# A minibinder interface on a putative Vigna transposon protein

The target was a putative plant transposon protein domain-containing protein from Vigna, and the sequence used may represent a single domain of it. The binding site lay across several helices and neighbouring loops, where nonpolar patches were interspersed with polar and charged side chains. All structures and binding outcomes described here were computed, and none was measured.

Target sequence: MASSSGSKRIKTTASNTERGQRRKEKVYSDLFLTKDHQKHYSSVHKRKLLMERKVVVMPNDIPRFTNTIRRRNWSALTTYPAPANVEVVKEFYTNAKIFSRNADPFASYVRGRYVPFNADTINDFLNTNWQATDEPTDYETLLGDEIDYEAIEKTLCIPGGTFQRNRQEQPLHIRRSLLTPLSKFWMALMLANISPSSHVSDITTNRAIILYCILTRKSINLGKLIANEITTCAHAPQAKAPLGHPSLITHLCEQAGVDISTPPFEMPRKPIDMAYYTQFCLDEEDVPIQPPQSPRIHHRPQTSTPSSDPYQMTDM

Starting binder sequence: MKYTEKEKKQIKEARKFIKKARKKQEEDGDEDMADFIDAMERIIEADPLNYRFVVFTLKEELR

Here is the predicted structure of the unmutated complex.
């Protein structure tokens, strides 16, 4: 374990650092931007990290997957996960909450450092080579009206697989068991590193659109998607919602000059590899389908009876 | 950046949806949802092309 004082040359600018802090807007404390942020920390501190996963496959193992990663310049997305500094991540999410109109919705504060997490910053870290345009991406266009749900089903699902729908026939989600093996493999990566979720039995309509875009060569601004996800996570209305992107956030804090060396750390989850593909994408036998909730008695599809009960996160 | 007339209309419809969501949030007295809606509006202010992401995200959170 390296101490921050052991890094040497960094501390030779201590006077510069202190003068820089004097030039910044007044902050409430070393750890929190405002008193409201300090109060908010108690709720963030309770939330668990949902760690990212590396992907470890040879190019010929799943060629459609590795060719897509290469074509999109998403190699770093699959390799960057590293231990997350637990307290740094919780401070980041605490200070990312917006309490004033002056706050940047894509920036946080950690231990004296402004930490941007806007689209350009994330795309630079992930080396996506994204070229900004004035036009919406294909993903953004598909989130609009008149979504072609049949095209999504045909791309993502085994023959006959469809969205589950509510009584108004609006699509809700696709059960994981109805996805093709390739879709299941991409789902694992997406739920860990792109659009984090501990809910692994199905995918929502938004996540289905993401997978559809990935598999059909439609444009996605990855950095923008992740930036929006982080802001959304920082403001999640559910008290126990997990904290996504903790390894990414640790890296962004380090880039901003935050000392991330002080434990505790949380390790990335088990890599997504050929054993995962064989066991959970091809075989399907290991993912239990939860029996239908008895909604006839407590009929709340949006509020599953134990929504406060965390998933038993199982590494798939 | 300049938006097409179609995009301007879609942004207006998104803002109407957000106003409707806030009205329901105020009826329910859900302060955590209020903070969430505020953040979603800030995402649109930062880049109005985020309006579709915001509407979709709010629909999923409200249902």
């Amino acid at each position: 374990m390296a101490s921050s004082s052991g890094s040497k040359r960094i501390k030779t600018t201590a006077s510069n650092t202190e003068r820089g802090q004097r030039r910044k807007e007044k902050v409430y404390s070393d750890l929190f931007l405002t008193k409201d942020h300090q109060k908010h920390y108690s709720s963030v501190h309770k939330r668990k990290l949902l760690m990212e996963r590396k992907v470890v496959v040879m190019p010929n193992d799943i060629p459609r997957f590795t060719n897509t990663i290469r074509r999109r310049n998403w190699s770093a997305l699959t390799t960057y996960p590293a231990p997350a500094n637990v307290e740094v991540v919780k401070e980041f999410y605490t200070n990312a909450k917006i309490f004033s109109r002056n706050a940047d919705p894509f920036a946080s504060y950690v231990r004296g450092r402004y930490v941007p997490f806007n689209a350009d910053t994330i795309n630079d870290f992930l080396n996506t080579n994204w070229q900004a345009t004035d036009e919406p991406t294909d993903y953004e266009t598909l989130l609009g009206d008149e979504i072609d749900y049949e095209a999504i089903e045909k791309t993502l699902c085994i023959p006959g697989g469809t969205f589950q729908r509510n009584r108004q026939e609006q699509p809700l989600h696709i059960r994981r068991s109805l996805l093709t093996p390739l879709s299941k493999f991409w789902m694992a990566l997406m739920l860990a590193n792109i659009s984090p979720s501990s809910h692994v039995s199905d995918i929502t309509t938004n996540r289905a659109i993401i997978l559809y875009c990935i598999l059909t060569r439609k444009s996605i601004n990855l950095g923008k998607l992740i930036a929006n996800e982080i802001t959304t996570c920082a403001h999640a209305p559910q008290a126990k919602a997990p904290l996504g992107h903790p390894s990414l956030i640790t890296h962004l804090c380090e880039q901003a000059g935050v000392d991330i060396s002080t434990p505790p750390f949380e390790m990335p989850r088990k890599p997504i590899d050929m054993a995962y593909y064989t066991q959970f994408c091809l075989d399907e036998e290991d993912v239990p389908i939860q029996p239908p909730q008895s909604p006839r008695i407590h009929h709340r599809p949006q509020t599953s009876t134990p929504s406060s009960d965390p998933y038993q996160m199982t590494d798939m | 950046m300049k938006y097409t007339e179609k995009e301007k209309k879609q942004i207006k419809e998104a803002r109407k949806f957000i106003k409707k969501a806030r009205k329901k949030q105020e009826e329910d007295g859900d302060e955590d949802m209020a903070d969430f809606i505020d953040a979603m509006e800030r995402i649109i202010e930062a880049d109005p092309l985020n309006y579709r992401f915001v509407v979709f995200t709010l629909k999923e959170e409200l249902r």

The binder had 63 residues and three helices. Its second helix placed Phe36 against target Thr232, His235 and Pro237, and Arg42 along the target loop from Ile98 to Pro105. Its third helix lay against target Leu143, Asn206 and Asn228, while its N-terminal end approached target Asp134 and Glu135. Each candidate was made from, and compared with, the best design so far, called the baseline. Residues below belong to the binder unless identified as the target's.

## The charged rim

The first candidate swapped Glu7 to Asp and Asp47 to Glu, and came out behind in the prediction. Glu7, in the first helix, had sat near the like charge of target Glu135, whereas Asp7 made no lasting contact. Asp47, in the loop before the third helix, had formed a salt bridge with target Lys224, which the longer glutamate only grazed. Losing that bridge may have mattered in this background, but the two swaps were not separated. The starting design remained the baseline.

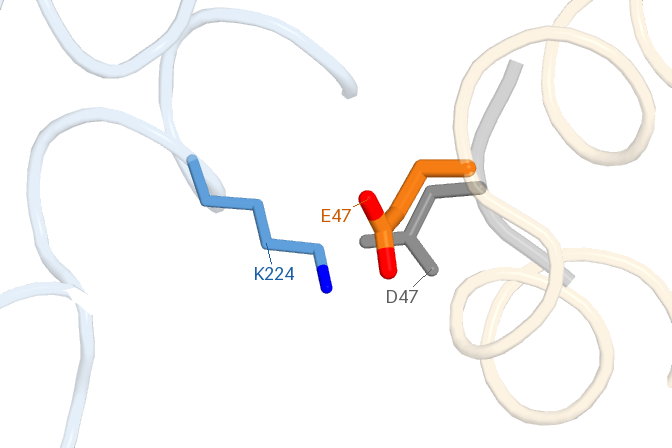
Asp47 to Glu beside target Lys224, with the old side chain in gray, the new one in orange and the target in blue. The close-ups each come from a single predicted structure, whose polar contacts are dashed; the text counts only contacts that most of the models share.

## The faces of the second and third helices

Swapping Met40 to Gln and Phe56 to Ile put the next candidate ahead in the prediction. In the second helix, Met40 had simply rested on target Thr232, while the similarly sized glutamine formed a hydrogen bond with it. In the third helix, the smaller Ile56 kept phenylalanine's contacts with target Leu143, Thr205 and Asn206 but gave up target Ile147 and Ile209. Elsewhere, Ile43 reached target Asn228, Phe53 met target Leu225, and Glu60 gained a hydrogen bond to target Thr204. The helices may have seated more favourably, although neither swap could be credited alone. Both entered the baseline.

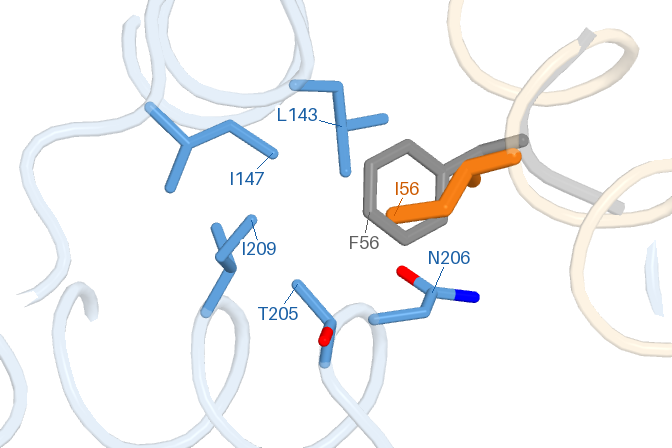
Phe56 to Ile among target Leu143, Ile147, Thr205, Asn206 and Ile209.

A candidate carrying Phe36 to Leu and Arg63 to Lys came out far behind in the prediction. Leu36 still touched target Thr232 and His235 but no longer reached target Pro237. At the C terminus, Lys63 only brushed target Leu172, against which the arginine had rested. Contacts of Ala46 with target Phe106 and of Phe53 with target Leu225 also disappeared. Aromatic rings pair well with proline and histidine, so removing the ring was a plausible cause, though the terminal swap may have contributed.

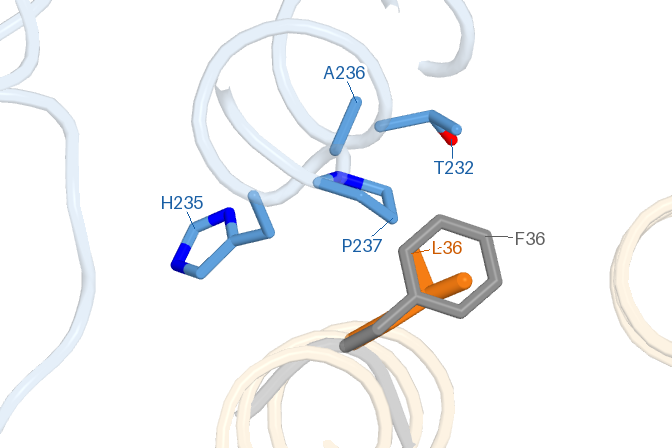
Phe36 to Leu beside target Thr232, His235, Ala236 and Pro237.

## Salt bridges at the end of the second helix

With Met1 to Pro, Glu45 to Asp and Asp47 to Glu, the candidate finished about level in the prediction, and the baseline was retained. Pro1 lost a marginal contact with target Asp134. The shorter Asp45 lost the salt bridge to target Arg101, and Glu47 again made only a glancing contact with target Lys224. Asp35 and Ile43 also lost their packing against target Lys97 and Asn228, respectively. Exposed salt bridges compete with water, which may explain why two could go at so little cost. The result also cautioned against blaming Glu47 alone for the first candidate's setback.

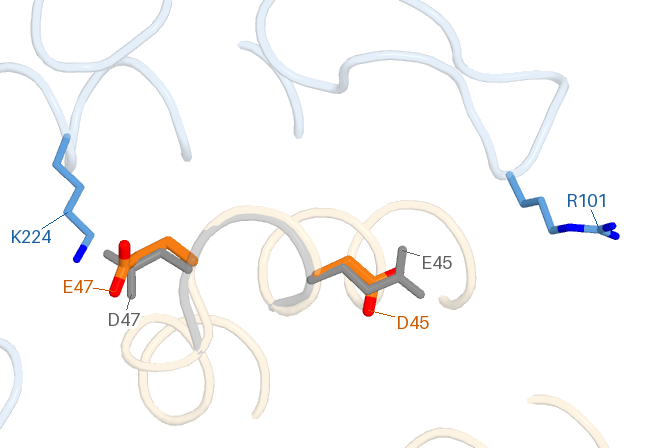
Asp47 to Glu and Glu45 to Asp, with target Arg101 and Lys224.

## Along the target helix from Lys224 to His235

The combination of Glu7 to Met, Glu45 to Leu and Phe53 to Tyr left the prediction essentially unchanged and was not kept. Met7 removed the like-charge pairing with target Glu135 and lightly touched target Pro136, while Leu45 gave up the bridge to target Arg101. In the third helix, Tyr53 stayed on target Asn228 and lost target Leu225, but its hydroxyl allowed hydrogen bonds to target Glu229 and Thr232. Gains and losses may have cancelled, or each may have been small.

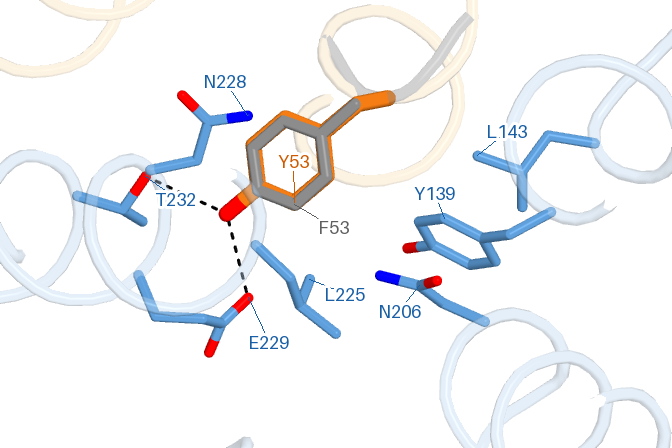
Phe53 to Tyr among target Tyr139, Leu143, Asn206, Leu225, Asn228, Glu229 and Thr232.

The prediction placed the next candidate, with Phe36 to Tyr, Glu45 to Asp and Glu61 to Ile, far behind the baseline. Tyr36 kept the same partners as phenylalanine. Asp45 lost its salt bridge and Ile43 lost target Asn228, both of which had been tolerated earlier. Near the end of the third helix, Ile61 still lay on target Pro237 but could not replace glutamate's hydrogen bond to target Gln238. That missing bond or a poorly accommodated hydroxyl on Tyr36 might have been responsible, but the contacts did not explain so large a drop.

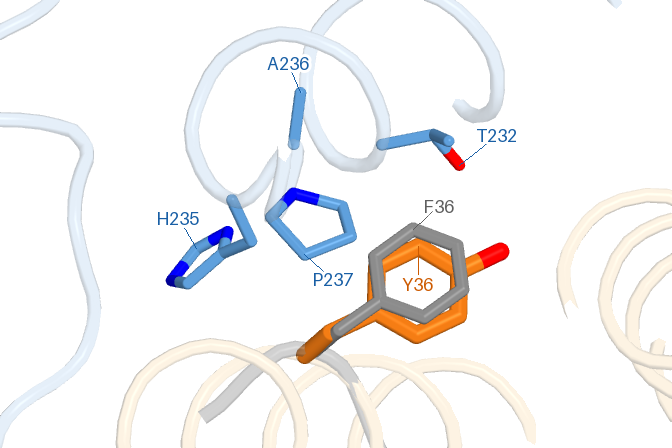
Phe36 to Tyr beside target Thr232, His235, Ala236 and Pro237.

Ile43 to Leu, paired with Phe53 to Tyr, came out ahead in the prediction. In the second helix, Leu43 retained target Asn228 and Thr231 and added target Phe106, perhaps because leucine branches farther from the backbone. Tyr53 lay against target Leu225, Asn228 and Glu229, and again formed hydrogen bonds with target Glu229 and Thr232. The first helix also engaged: Lys6 formed a salt bridge with target Asp145, Gln10 bonded to the backbone of target Gly144, and Glu7 no longer sat close to target Glu135. Arg52 exchanged its contacts with target Thr141 for packing against target Glu140. Since Tyr53 had brought no net gain in other company, the benefit could be assigned only to the pair. Both swaps were carried forward.

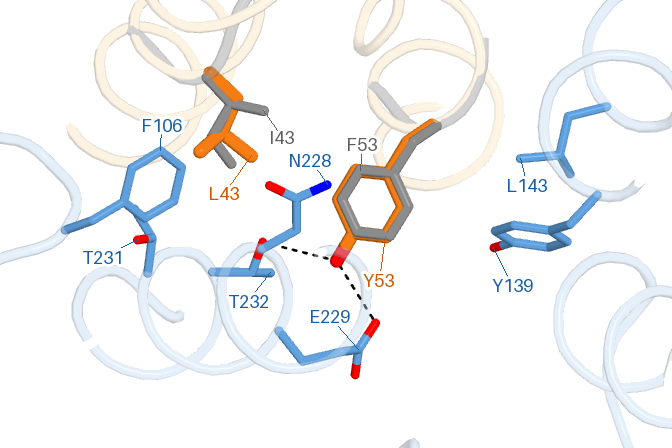
Phe53 to Tyr and Ile43 to Leu, with target Phe106, Tyr139, Leu143, Asn228, Glu229, Thr231 and Thr232.

Returning Leu43 to Ile while swapping Glu61 to Ala left the candidate behind this new baseline in the prediction. Ile43 lost target Phe106, and the short Ala61 lost both the packing against target Pro237 and the hydrogen bond to target Gln238. Gln10 also released target Gly144, and Tyr53 drew away from target Leu225. Both swaps thinned the interface, so either could have contributed.

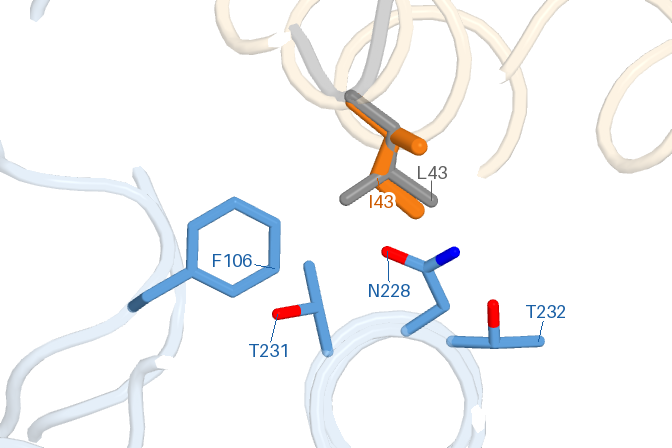
Leu43 to Ile among target Phe106, Asn228, Thr231 and Thr232.

## The flanks of the binding face

A candidate with Glu31 to Lys, Ala39 to Gly and Arg52 to Gly came out ahead in the prediction. Position 31, in the second helix, had no persistent target contact with either side chain. Ala39 had rested on target His235, whereas Gly39 only skimmed that residue and target Thr231. In the third helix, Arg52 had covered target Glu140, Leu143 and Gly144, and glycine kept just a trace of the latter two contacts. Glu7 newly met target Pro136 and Tyr51 met target Gly144, while Arg63 lost a hydrogen bond to the backbone of target Leu172.

These contacts did not readily explain the gain, particularly as glycine usually destabilises helices. Removing bulk may have let neighbouring residues settle closer. All three swaps passed into the baseline.

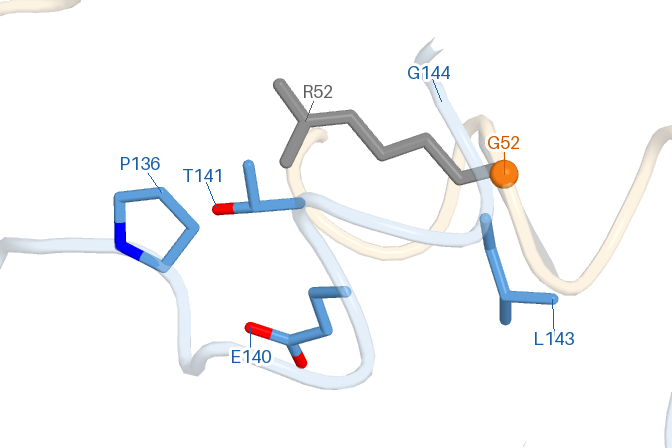
Arg52 to Gly beside target Pro136, Glu140, Thr141, Leu143 and Gly144.

## Hydrogen bonds to the target backbone

Glu7 to Asp, Phe36 to Met and Glu60 to Pro together fell far behind in the prediction. No reliable bound arrangement emerged, so only the former contacts could be examined. Glu7 had touched target Pro136, and Phe36 had occupied the patch around target His235. Glu60 had formed hydrogen bonds with target Thr204 and with the backbone of target Thr205 and Asn206. Proline could not reproduce those bonds and would be expected to distort the third helix, while methionine lacked the flat ring of Phe36. Either change could have been damaging.

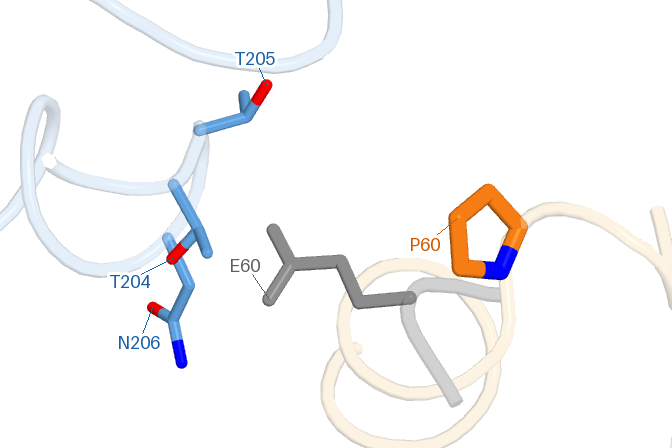
Glu60 to Pro, superimposed on the earlier design's pose, with target Thr204, Thr205 and Asn206.

The candidate bearing Arg42 to Lys and Leu43 to Ile drew roughly level in the prediction and was not adopted. Arg42 had lain against target Ile98, Arg101 and Pro105 while bonding to the backbone of target Ser100, Arg101 and Ala103. Lysine kept the packing with target Ile98 and Pro105 and the backbone bond to target Arg101, suggesting that another long, positive hydrogen-bond donor could serve. Ile43 again lost target Phe106, and Tyr53 gained a bond to the backbone of target Asn228. The tolerance of Ile43 here hinted that Ala61 had been the costlier swap earlier, although the baseline had since changed.

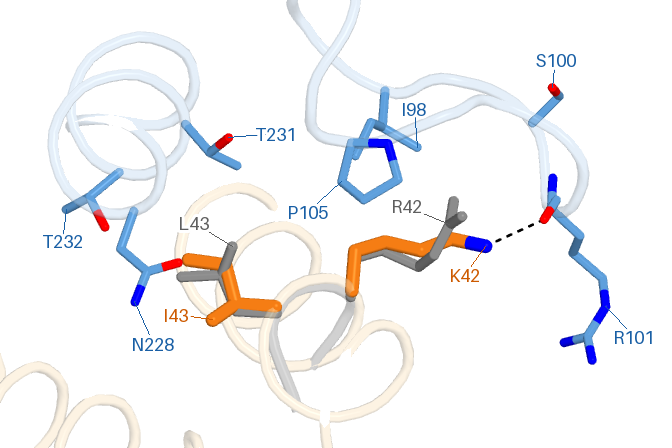
Arg42 to Lys and Leu43 to Ile, with target Ile98, Ser100, Arg101, Pro105, Asn228, Thr231 and Thr232.

Swapping Met1 to Asn, Arg42 to Tyr and Glu60 to Thr sent the candidate far behind in the prediction. The binder could not be placed with confidence, leaving its new contacts unknown. Met1 had rested on target Asp134, while Arg42 and Glu60 had each held a stretch of target backbone. A rigid, neutral tyrosine would probably fit the loop less well than arginine or lysine, and threonine lacked the reach and charge of glutamate. Both attachments may therefore have been disturbed at once.

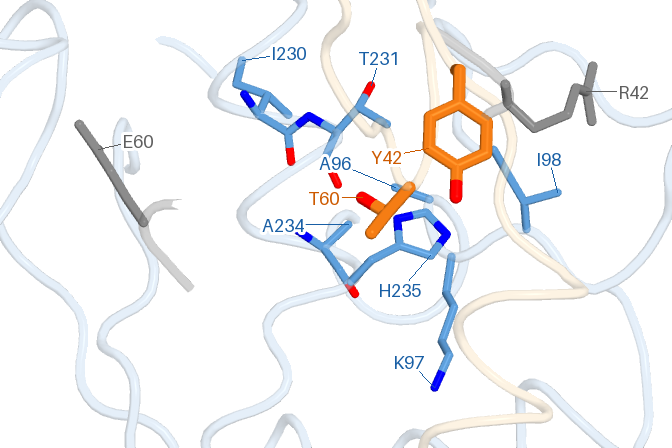
Arg42 to Tyr and Glu60 to Thr, overlaid on the earlier design's pose, with target Ala96, Lys97, Ile98, Ile230, Thr231, Ala234 and His235.

## From the edge to the centre of the site

Glu7 to Tyr with Tyr51 to His came out about even in the prediction, leaving the baseline in place. Tyr7 rested on target Pro136 as glutamate had, while the smaller His51, in the third helix, kept only slight contact with target Gly144. This edge of the site appeared to accept quite different side chains.

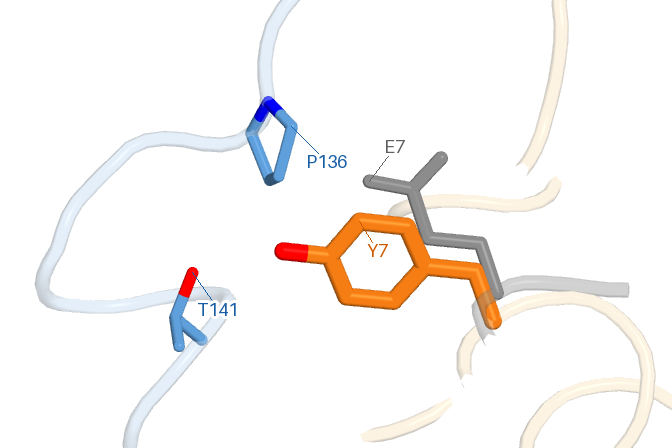
Glu7 to Tyr beside target Pro136 and Thr141.

With Phe36 to His, Leu43 to Asp and Asp47 to Ser, the candidate came out far behind in the prediction. It yielded no dependable model of the complex. Histidine offered a smaller, more polar ring where Phe36 had met target Thr232, His235 and Pro237. Aspartate introduced a charge where Leu43 had nestled among target Phe106, Asn228 and Thr231, and serine could not form the salt bridge to target Lys224. Since that bridge had once been lost without a net penalty, the added polarity at positions 36 and 43 seemed the likelier cause.

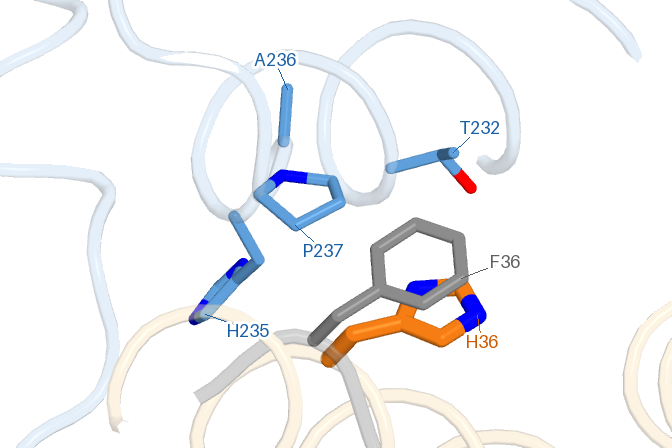
Phe36 to His, placed on the earlier design's pose, with target Thr232, His235, Ala236 and Pro237.

## The interface as a whole

The best design overall carried Glu31 to Lys, Ala39 to Gly, Met40 to Gln, Ile43 to Leu, Arg52 to Gly, Phe53 to Tyr and Phe56 to Ile. It came out far ahead of the starting design in the prediction, and its interface was modelled with confidence.

Final binder sequence: MKYTEKEKKQIKEARKFIKKARKKQEEDGDKDMADFIDGQERLIEADPLNYGYVVITLKEELR

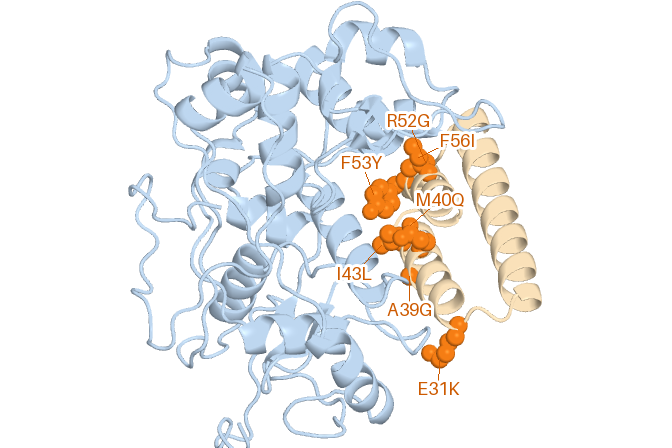
The whole final complex, with the target in pale blue, the binder in pale orange and side chains that differ from the start as orange spheres.

The predictions favoured a binder that combined central nonpolar packing with well-placed hydrogen bonds. Phenylalanine at 36 covered target His235 and Pro237, and position 43 suited an aliphatic residue, with leucine reaching target Phe106 and isoleucine sometimes tolerated. Glutamine at 40 and tyrosine at 53 supplied polar partners for target Thr232, while isoleucine sufficed at 56. Around this centre, the favoured designs kept a long, positive side chain at 42 for the loop around target Arg101, glutamate at 60 for target Thr204 through Asn206, and glutamate at 61 for target Gln238.

Positions 7, 45 and 51 appeared more permissive, and glycine was accommodated at 39 and 52. The predictions argued against placing a charge at 43 or an aromatic ring at 42, and against replacing Phe36, Glu60 or Glu61. Every candidate that altered Phe36 or Glu60 fell far behind, although swaps always came in groups, so each of these preferences remained an inference.